Side-chain changes in a minibinder against a DUF503 protein

The target is a DUF503 domain-containing protein from Actinomycetota.

Target sequence: MAGGFVAVLVIDAHFPDAGSLKGKRKELSSLKAQLHQRLGCAVAETGHQDLWQRAELTVALTSGSLPALDAAADRVQRWLDERMPQGVRVDRHVVSIEDLWSIDQ

Starting binder sequence: SLFEGMNYQETRSKVLILLVAMASVIEEFARQSGSTRLADIALAVEDIAEAPAPTREELIELFDEGYRIFKQAVREFEAQ

Predicted structure:
Amino acid sequence: MAGGFVAVLVIDAHFPDAGSLKGKRKELSSLKAQLHQRLGCAVAETGHQDLWQRAELTVALTSGSLPALDAAADRVQRWLDERMPQGVRVDRHVVSIEDLWSIDQ
Amino acid sequence: SLFEGMNYQETRSKVLILLVAMASVIEEFARQSGSTRLADIALAVEDIAEAPAPTREELIELFDEGYRIFKQAVREFEAQ
């Protein structure tokens, strides 16, 4: 099984039109569904759960090809940029599956 | 261990990154094998990454739970 790579994107997203937690949850649910269905990502809300207009999402992609993985991660980042014109910050981490547990070593 | 010497925020960042990465690997296994069971397991690991963990010890508990599930998913995939 070895020989695969994982890209993790930690995303700081703003929802300037959300006026309530309910409004944020609706926007976030839509975003997560599209990341899963259109872009093939694992995704979780990993921060800012108590803020109405902000969320931290963590997204991961896995591929046996590093060039294909980089291209897919770039597509996710461009898709996010187009969807969130107020700006989104993305921190990207890429490791082999074999090195996953040693990411900070 | 993996988190020795890390404060809460460093531990949190690493645990959450690893949980979502593990979910992605399991989802890739599900795609390669056509397994709805592995796909459901991947979603369960994503849910662990969203669970509240206000202390460093609770973060490590989330990691341990996700890792146990991940190891089982690898065993199931390799048994194909």

All structures and changes in binding described here are predicted, not measured.

Trial 1. The binder changes M to N at position 6, V to E at 20 and F to Y at 63; relative to the parent (the best design so far), predicted binding deteriorates sharply. In the parent, binder V20 rests on target A42, T58, V59 and A60, binder F63 meets target W101, and binder M6 has no lasting contact. The variant cannot be placed reliably. Burying a charge in the largely nonpolar site of position 20 is a plausible cause, though that change is not isolated.

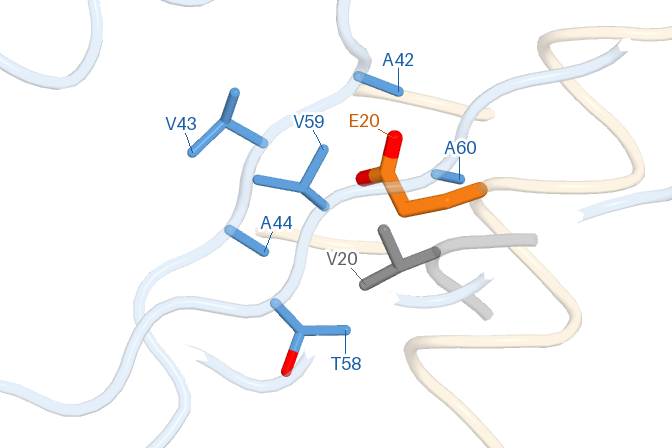
V to E at position 20, with the old side chain gray, the new one orange and target residues, including A42, T58, V59 and A60, blue. Only one of the repeated predictions is pictured each time, with dashes for its possible hydrogen bonds; some don't hold up in repeat predictions, and the text doesn't count them.

Trial 2. With K to R at position 14, the modelled association seems to hold. On helix 1, the lysine only grazes target W101, I103 and D104, whereas arginine hydrogen bonds to the backbone of W101 and I103 and lies against Q105. Contacts are both gained and lost elsewhere along the helix, perhaps evening things out. The parent stays.

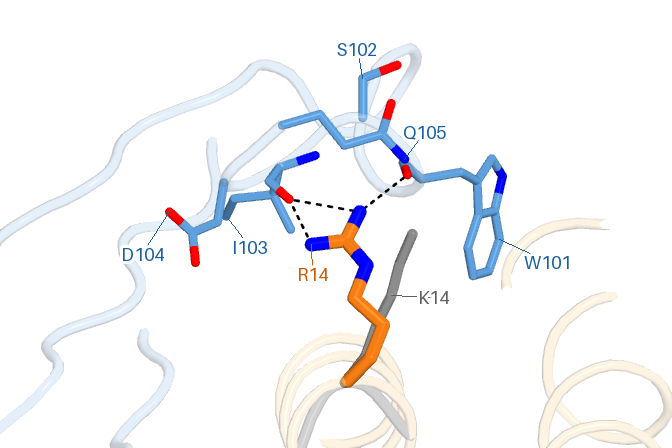
K to R at position 14 beside target W101 to Q105, with the old binder laid onto the new pose.

Trial 3. Y to F at position 67 is likely a wash for predicted binding. Either ring on helix 3 lies against target W101, suggesting that the hydroxyl adds little in this parent. Tyrosine is retained.

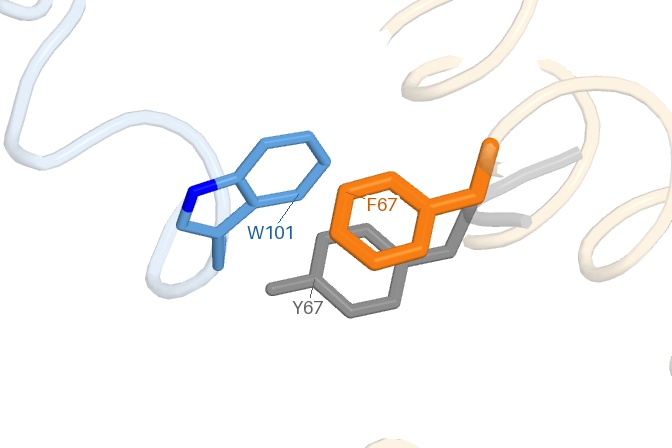
Y to F at position 67 beside target W101.

Trial 4. The change is R to Y at position 31; relative to the parent, computed binding is essentially unchanged. The helix 1 arginine skims target G40 and T62, and tyrosine finds no lasting partner. The position appears peripheral, and the change is dropped.

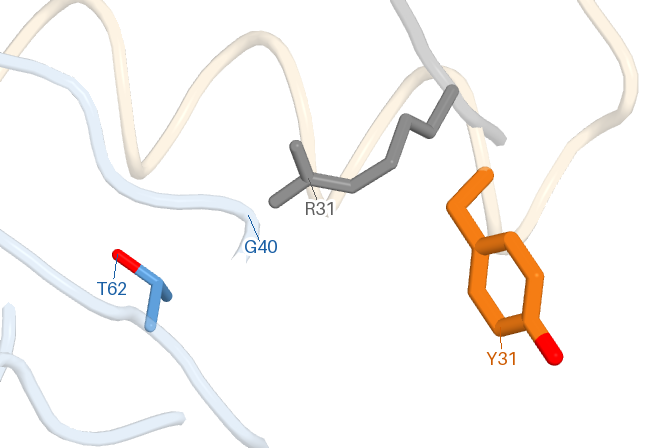
R to Y at position 31, with target G40 and T62.

Trial 5. With R to T at position 12, the predicted association stays about level. Threonine gives up this helix 1 position's hydrogen bond to the backbone of target T46, while binder K14 gains one to the backbone of target W101. The lost bond may be dispensable or compensated. Arginine remains.

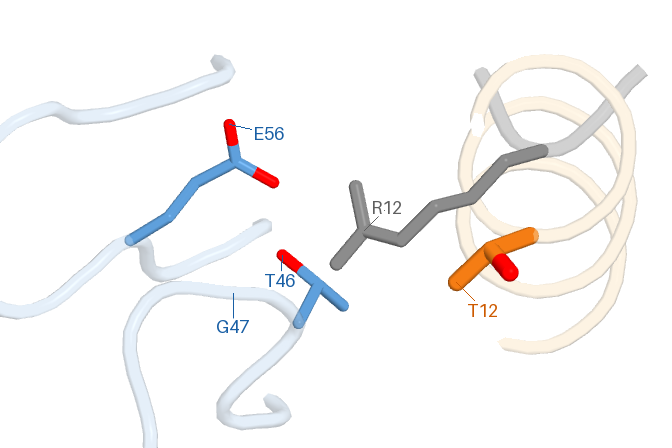
R to T at position 12, with target T46, G47 and E56.

Trial 6. L to F at position 43 is expected to make little difference. The larger side chain on helix 2 settles against target H36, which leucine hardly reaches, but binder F29 loses target M1. Filling this space brings no evident net benefit, so the parent stands.

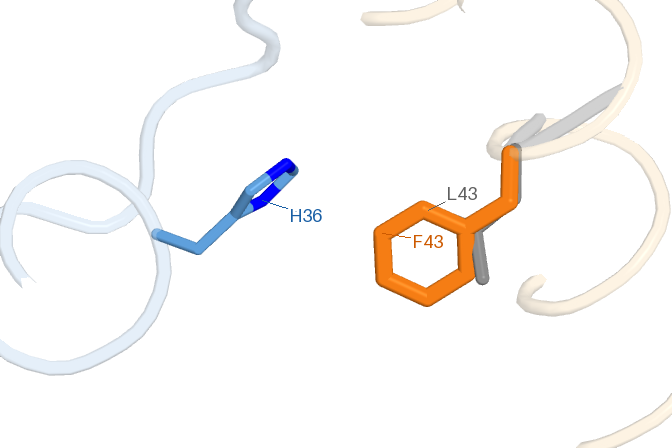
L to F at position 43 beside target H36.

Trial 7. The change is E to M at position 46; relative to the parent, predicted binding improves. The helix 2 glutamate hydrogen bonds to target H36 and touches A42. Methionine lies across target A42 and V43, while binder E27 takes over the bond to target H36. A flexible nonpolar side chain probably suits this strand surface better, especially as the histidine keeps a partner. This variant becomes the parent.

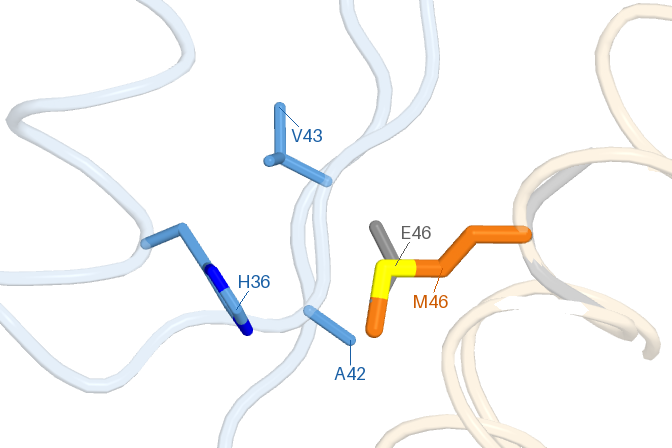
E to M at position 46, with target H36, A42 and V43.

Trial 8. With L to M at position 2, M to I at 22 and E to Y at 28, the modelled association seems steady. Binder loop residue 2 moves from target W101 to I103. On helix 1, residue 22 trades target W101 for a glancing contact with L100, and residue 28 keeps target T62 while adding S63. Helix 3 also gains contacts, but the rearrangement shows no net advantage and is not kept.

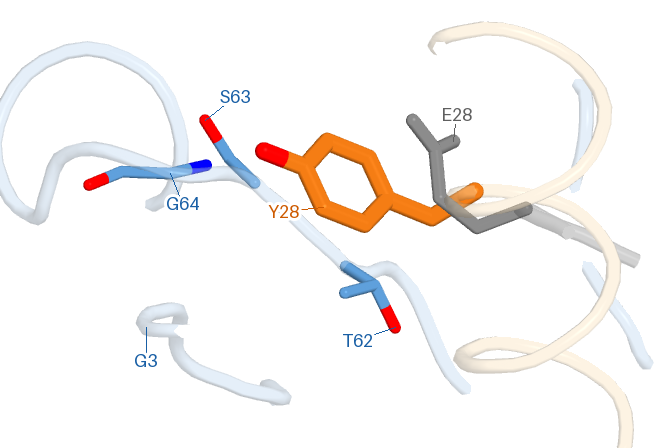
E to Y at position 28, with target G3, T62, S63 and G64.

Trial 9. K to R at position 71 is predicted to be neutral. Neither side chain on helix 3 engages the target consistently here, which fits the outcome, although binder M46 loses its contact with target V43. The parent keeps lysine.

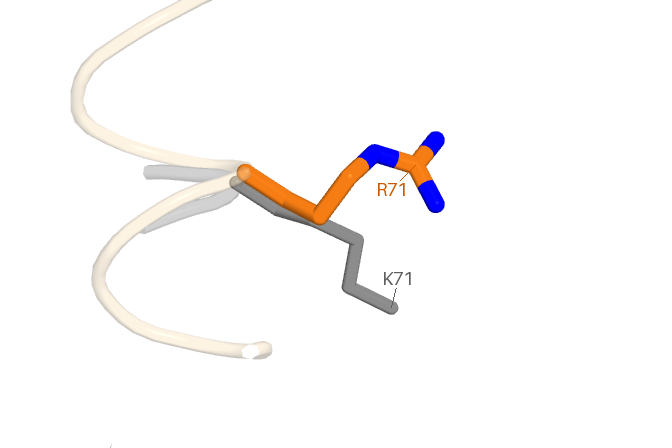
K to R at position 71, with no target residue near enough to draw.

Trial 10. The change is E to W at position 50; computed binding remains close to the parent's. The helix 2 glutamate forms a salt bridge with target K32, touches A44 and E45, and hydrogen bonds to the E45 backbone. Tryptophan instead leans on target K32 and bonds to the V43 backbone. These interactions may substitute for the charge pair, but the change is not adopted.

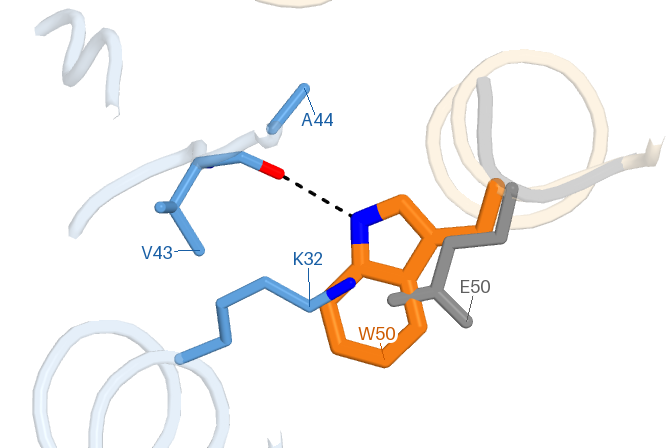
E to W at position 50 near target K32, V43 and A44, with the old binder laid onto the new pose.

Trial 11. With A to I at position 23, the predicted association seems to hold. Isoleucine on helix 1 makes fuller contact with target A42, while binder I17 exchanges target V10 and H93 for T58. The added bulk may simply redistribute packing, and alanine stays.

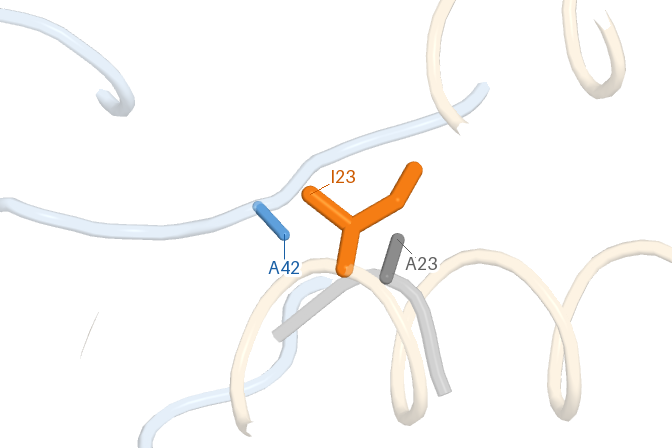
A to I at position 23 beside target A42.

Trial 12. Combining K to W at position 14, V to H at 20 and V to E at 25 is predicted to be a large setback. In the parent, these helix 1 residues meet, respectively, the target's W101 backbone, its patch around A42 and V59, and its T62 and I97. No dependable bound arrangement emerges for the variant. As in trial 1, a larger polar residue replaces binder V20, suggesting a need for compact nonpolar packing, though either other change could contribute.

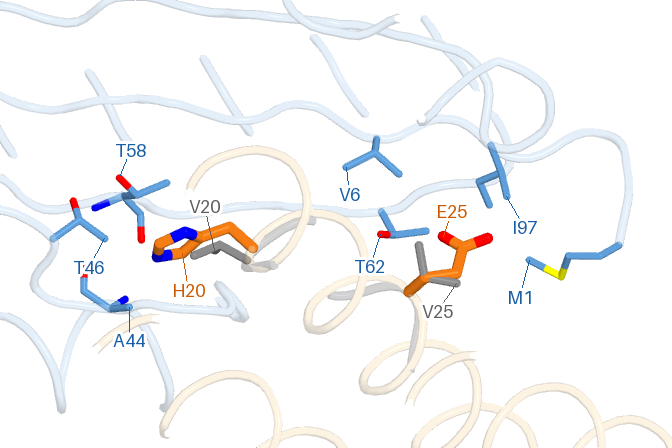
V to H at position 20 and V to E at 25, laid onto the parent's pose, with target residues including T58, T62 and I97.

Trial 13. The changes are L to R at position 16, S to D at 24 and F to Y at 29, all on helix 1; relative to the parent, predicted binding deteriorates greatly. Binder residue 16 still touches target T46, while residue 29 leaves target M1 and only brushes A2 and W101. Binder S24 hydrogen bonds to target T62 and to the backbone of A60 and T62; aspartate keeps only the T62 backbone bond and presses against A42 and A60 to T62. Replacing a small hydrogen bond donor with a confined charge may explain the loss, but is not tested alone.

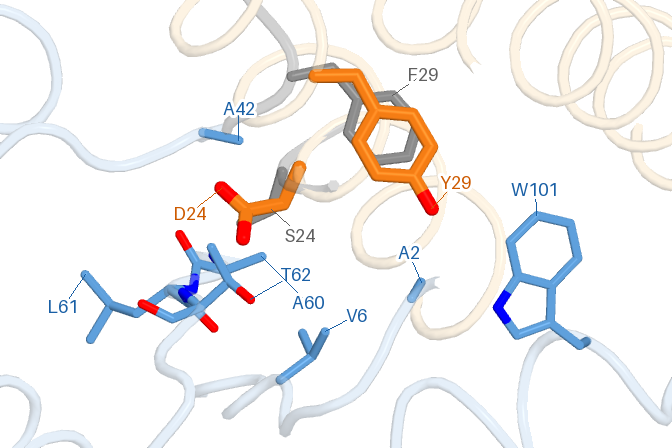
S to D at position 24 and F to Y at 29, with target residues including A2, A60, T62 and W101.

Trial 14. With A to S at position 23, the computed association appears undisturbed. Both small side chains scarcely reach target A42. The binder shifts, its I17 again trading target V10 and H93 for T58. Together with trial 11, this suggests a tolerant position, and the parent is retained.

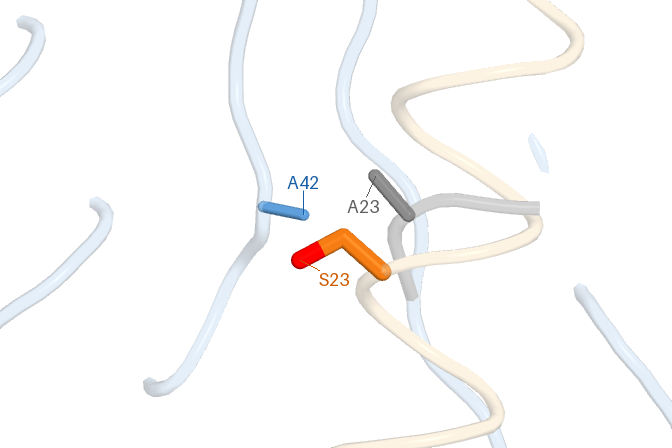
A to S at position 23 beside target A42.

Trial 15. Combining R to H at position 12, F to S at 29 and K to R at 71 is likely an improvement in predicted binding. Histidine preserves the bond to the target T46 backbone, and serine largely releases target M1. Unlike the lysine, binder R71 bonds to the backbone of target W101 and lies against W101 and Q105. This looks helpful, yet the same change alone is neutral in trial 9, so the gain belongs to the combination. All three changes carry forward.

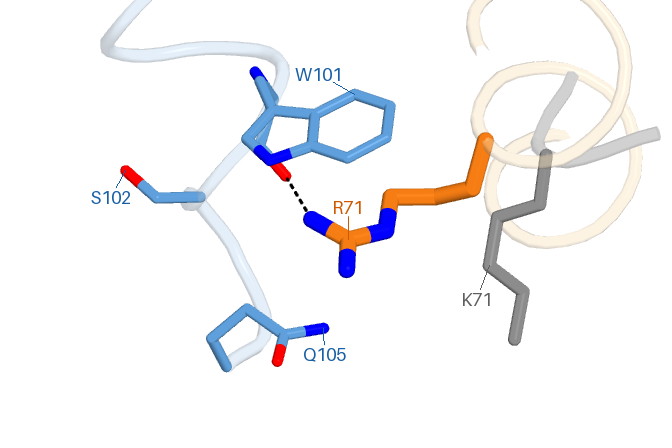
K to R at position 71, with target W101, S102 and Q105.

Trial 16. The changes are L to F at position 43, A to L at 49 and F to L at 63; relative to the parent, modelled binding falls steeply. On helix 2, residue 43 loses its faint contact with target H36, and residue 49 still only skims target A44. On helix 3, residue 63 loses target D104. Binder I17 and V20 also shed some strand contacts. These shifts do not clearly explain so large a drop; disturbed packing within the binder is one possibility. The changes are discarded.

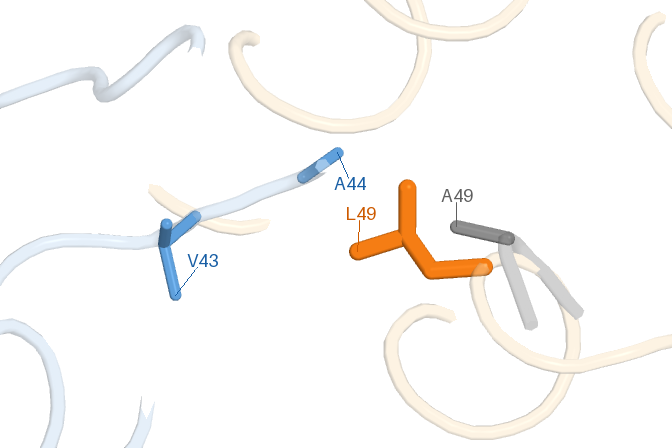
A to L at position 49 near target V43 and A44, with the old binder laid onto the new pose.

The best design is that of trial 15, predicted to bind far better than the start. It carries R to H at position 12, F to S at 29, E to M at 46 and K to R at 71.

Final binder sequence: SLFEGMNYQETHSKVLILLVAMASVIEESARQSGSTRLADIALAVMDIAEAPAPTREELIELFDEGYRIFRQAVREFEAQ

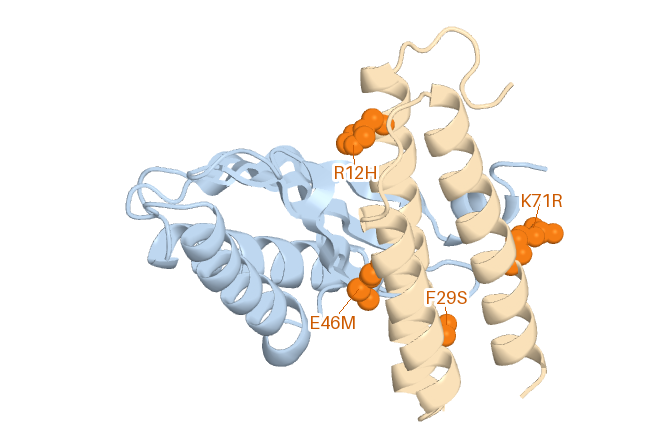
The final complex, with the target pale blue, the binder pale orange and side chains that differ from the start as orange spheres.

The predictions favor a binder whose helix 1 lays nonpolar side chains on the target's strands: I17 against target V8, V10 and H93, and a compact V20 against target A42, T58 and V59. Alongside them, a small S24 hydrogen bonds to the target's A60 to T62 segment, and binder V25 covers target I97. The clearest single preference is methionine over glutamate at binder position 46, facing target A42 and V43, with binder E27 partnering target H36. On helix 3, aromatic Y67 and F70 join R71 around target W101, the arginine being favored in company with binder H12 and S29.

Extra bulk at binder position 23, 43 or 50 brings no predicted gain by itself. The predictions argue against large polar residues at 20, acidic residues at 24 or 25, and changing 43, 49 and 63 together to F, L and L, although each of these cautions rests on trials with several changes.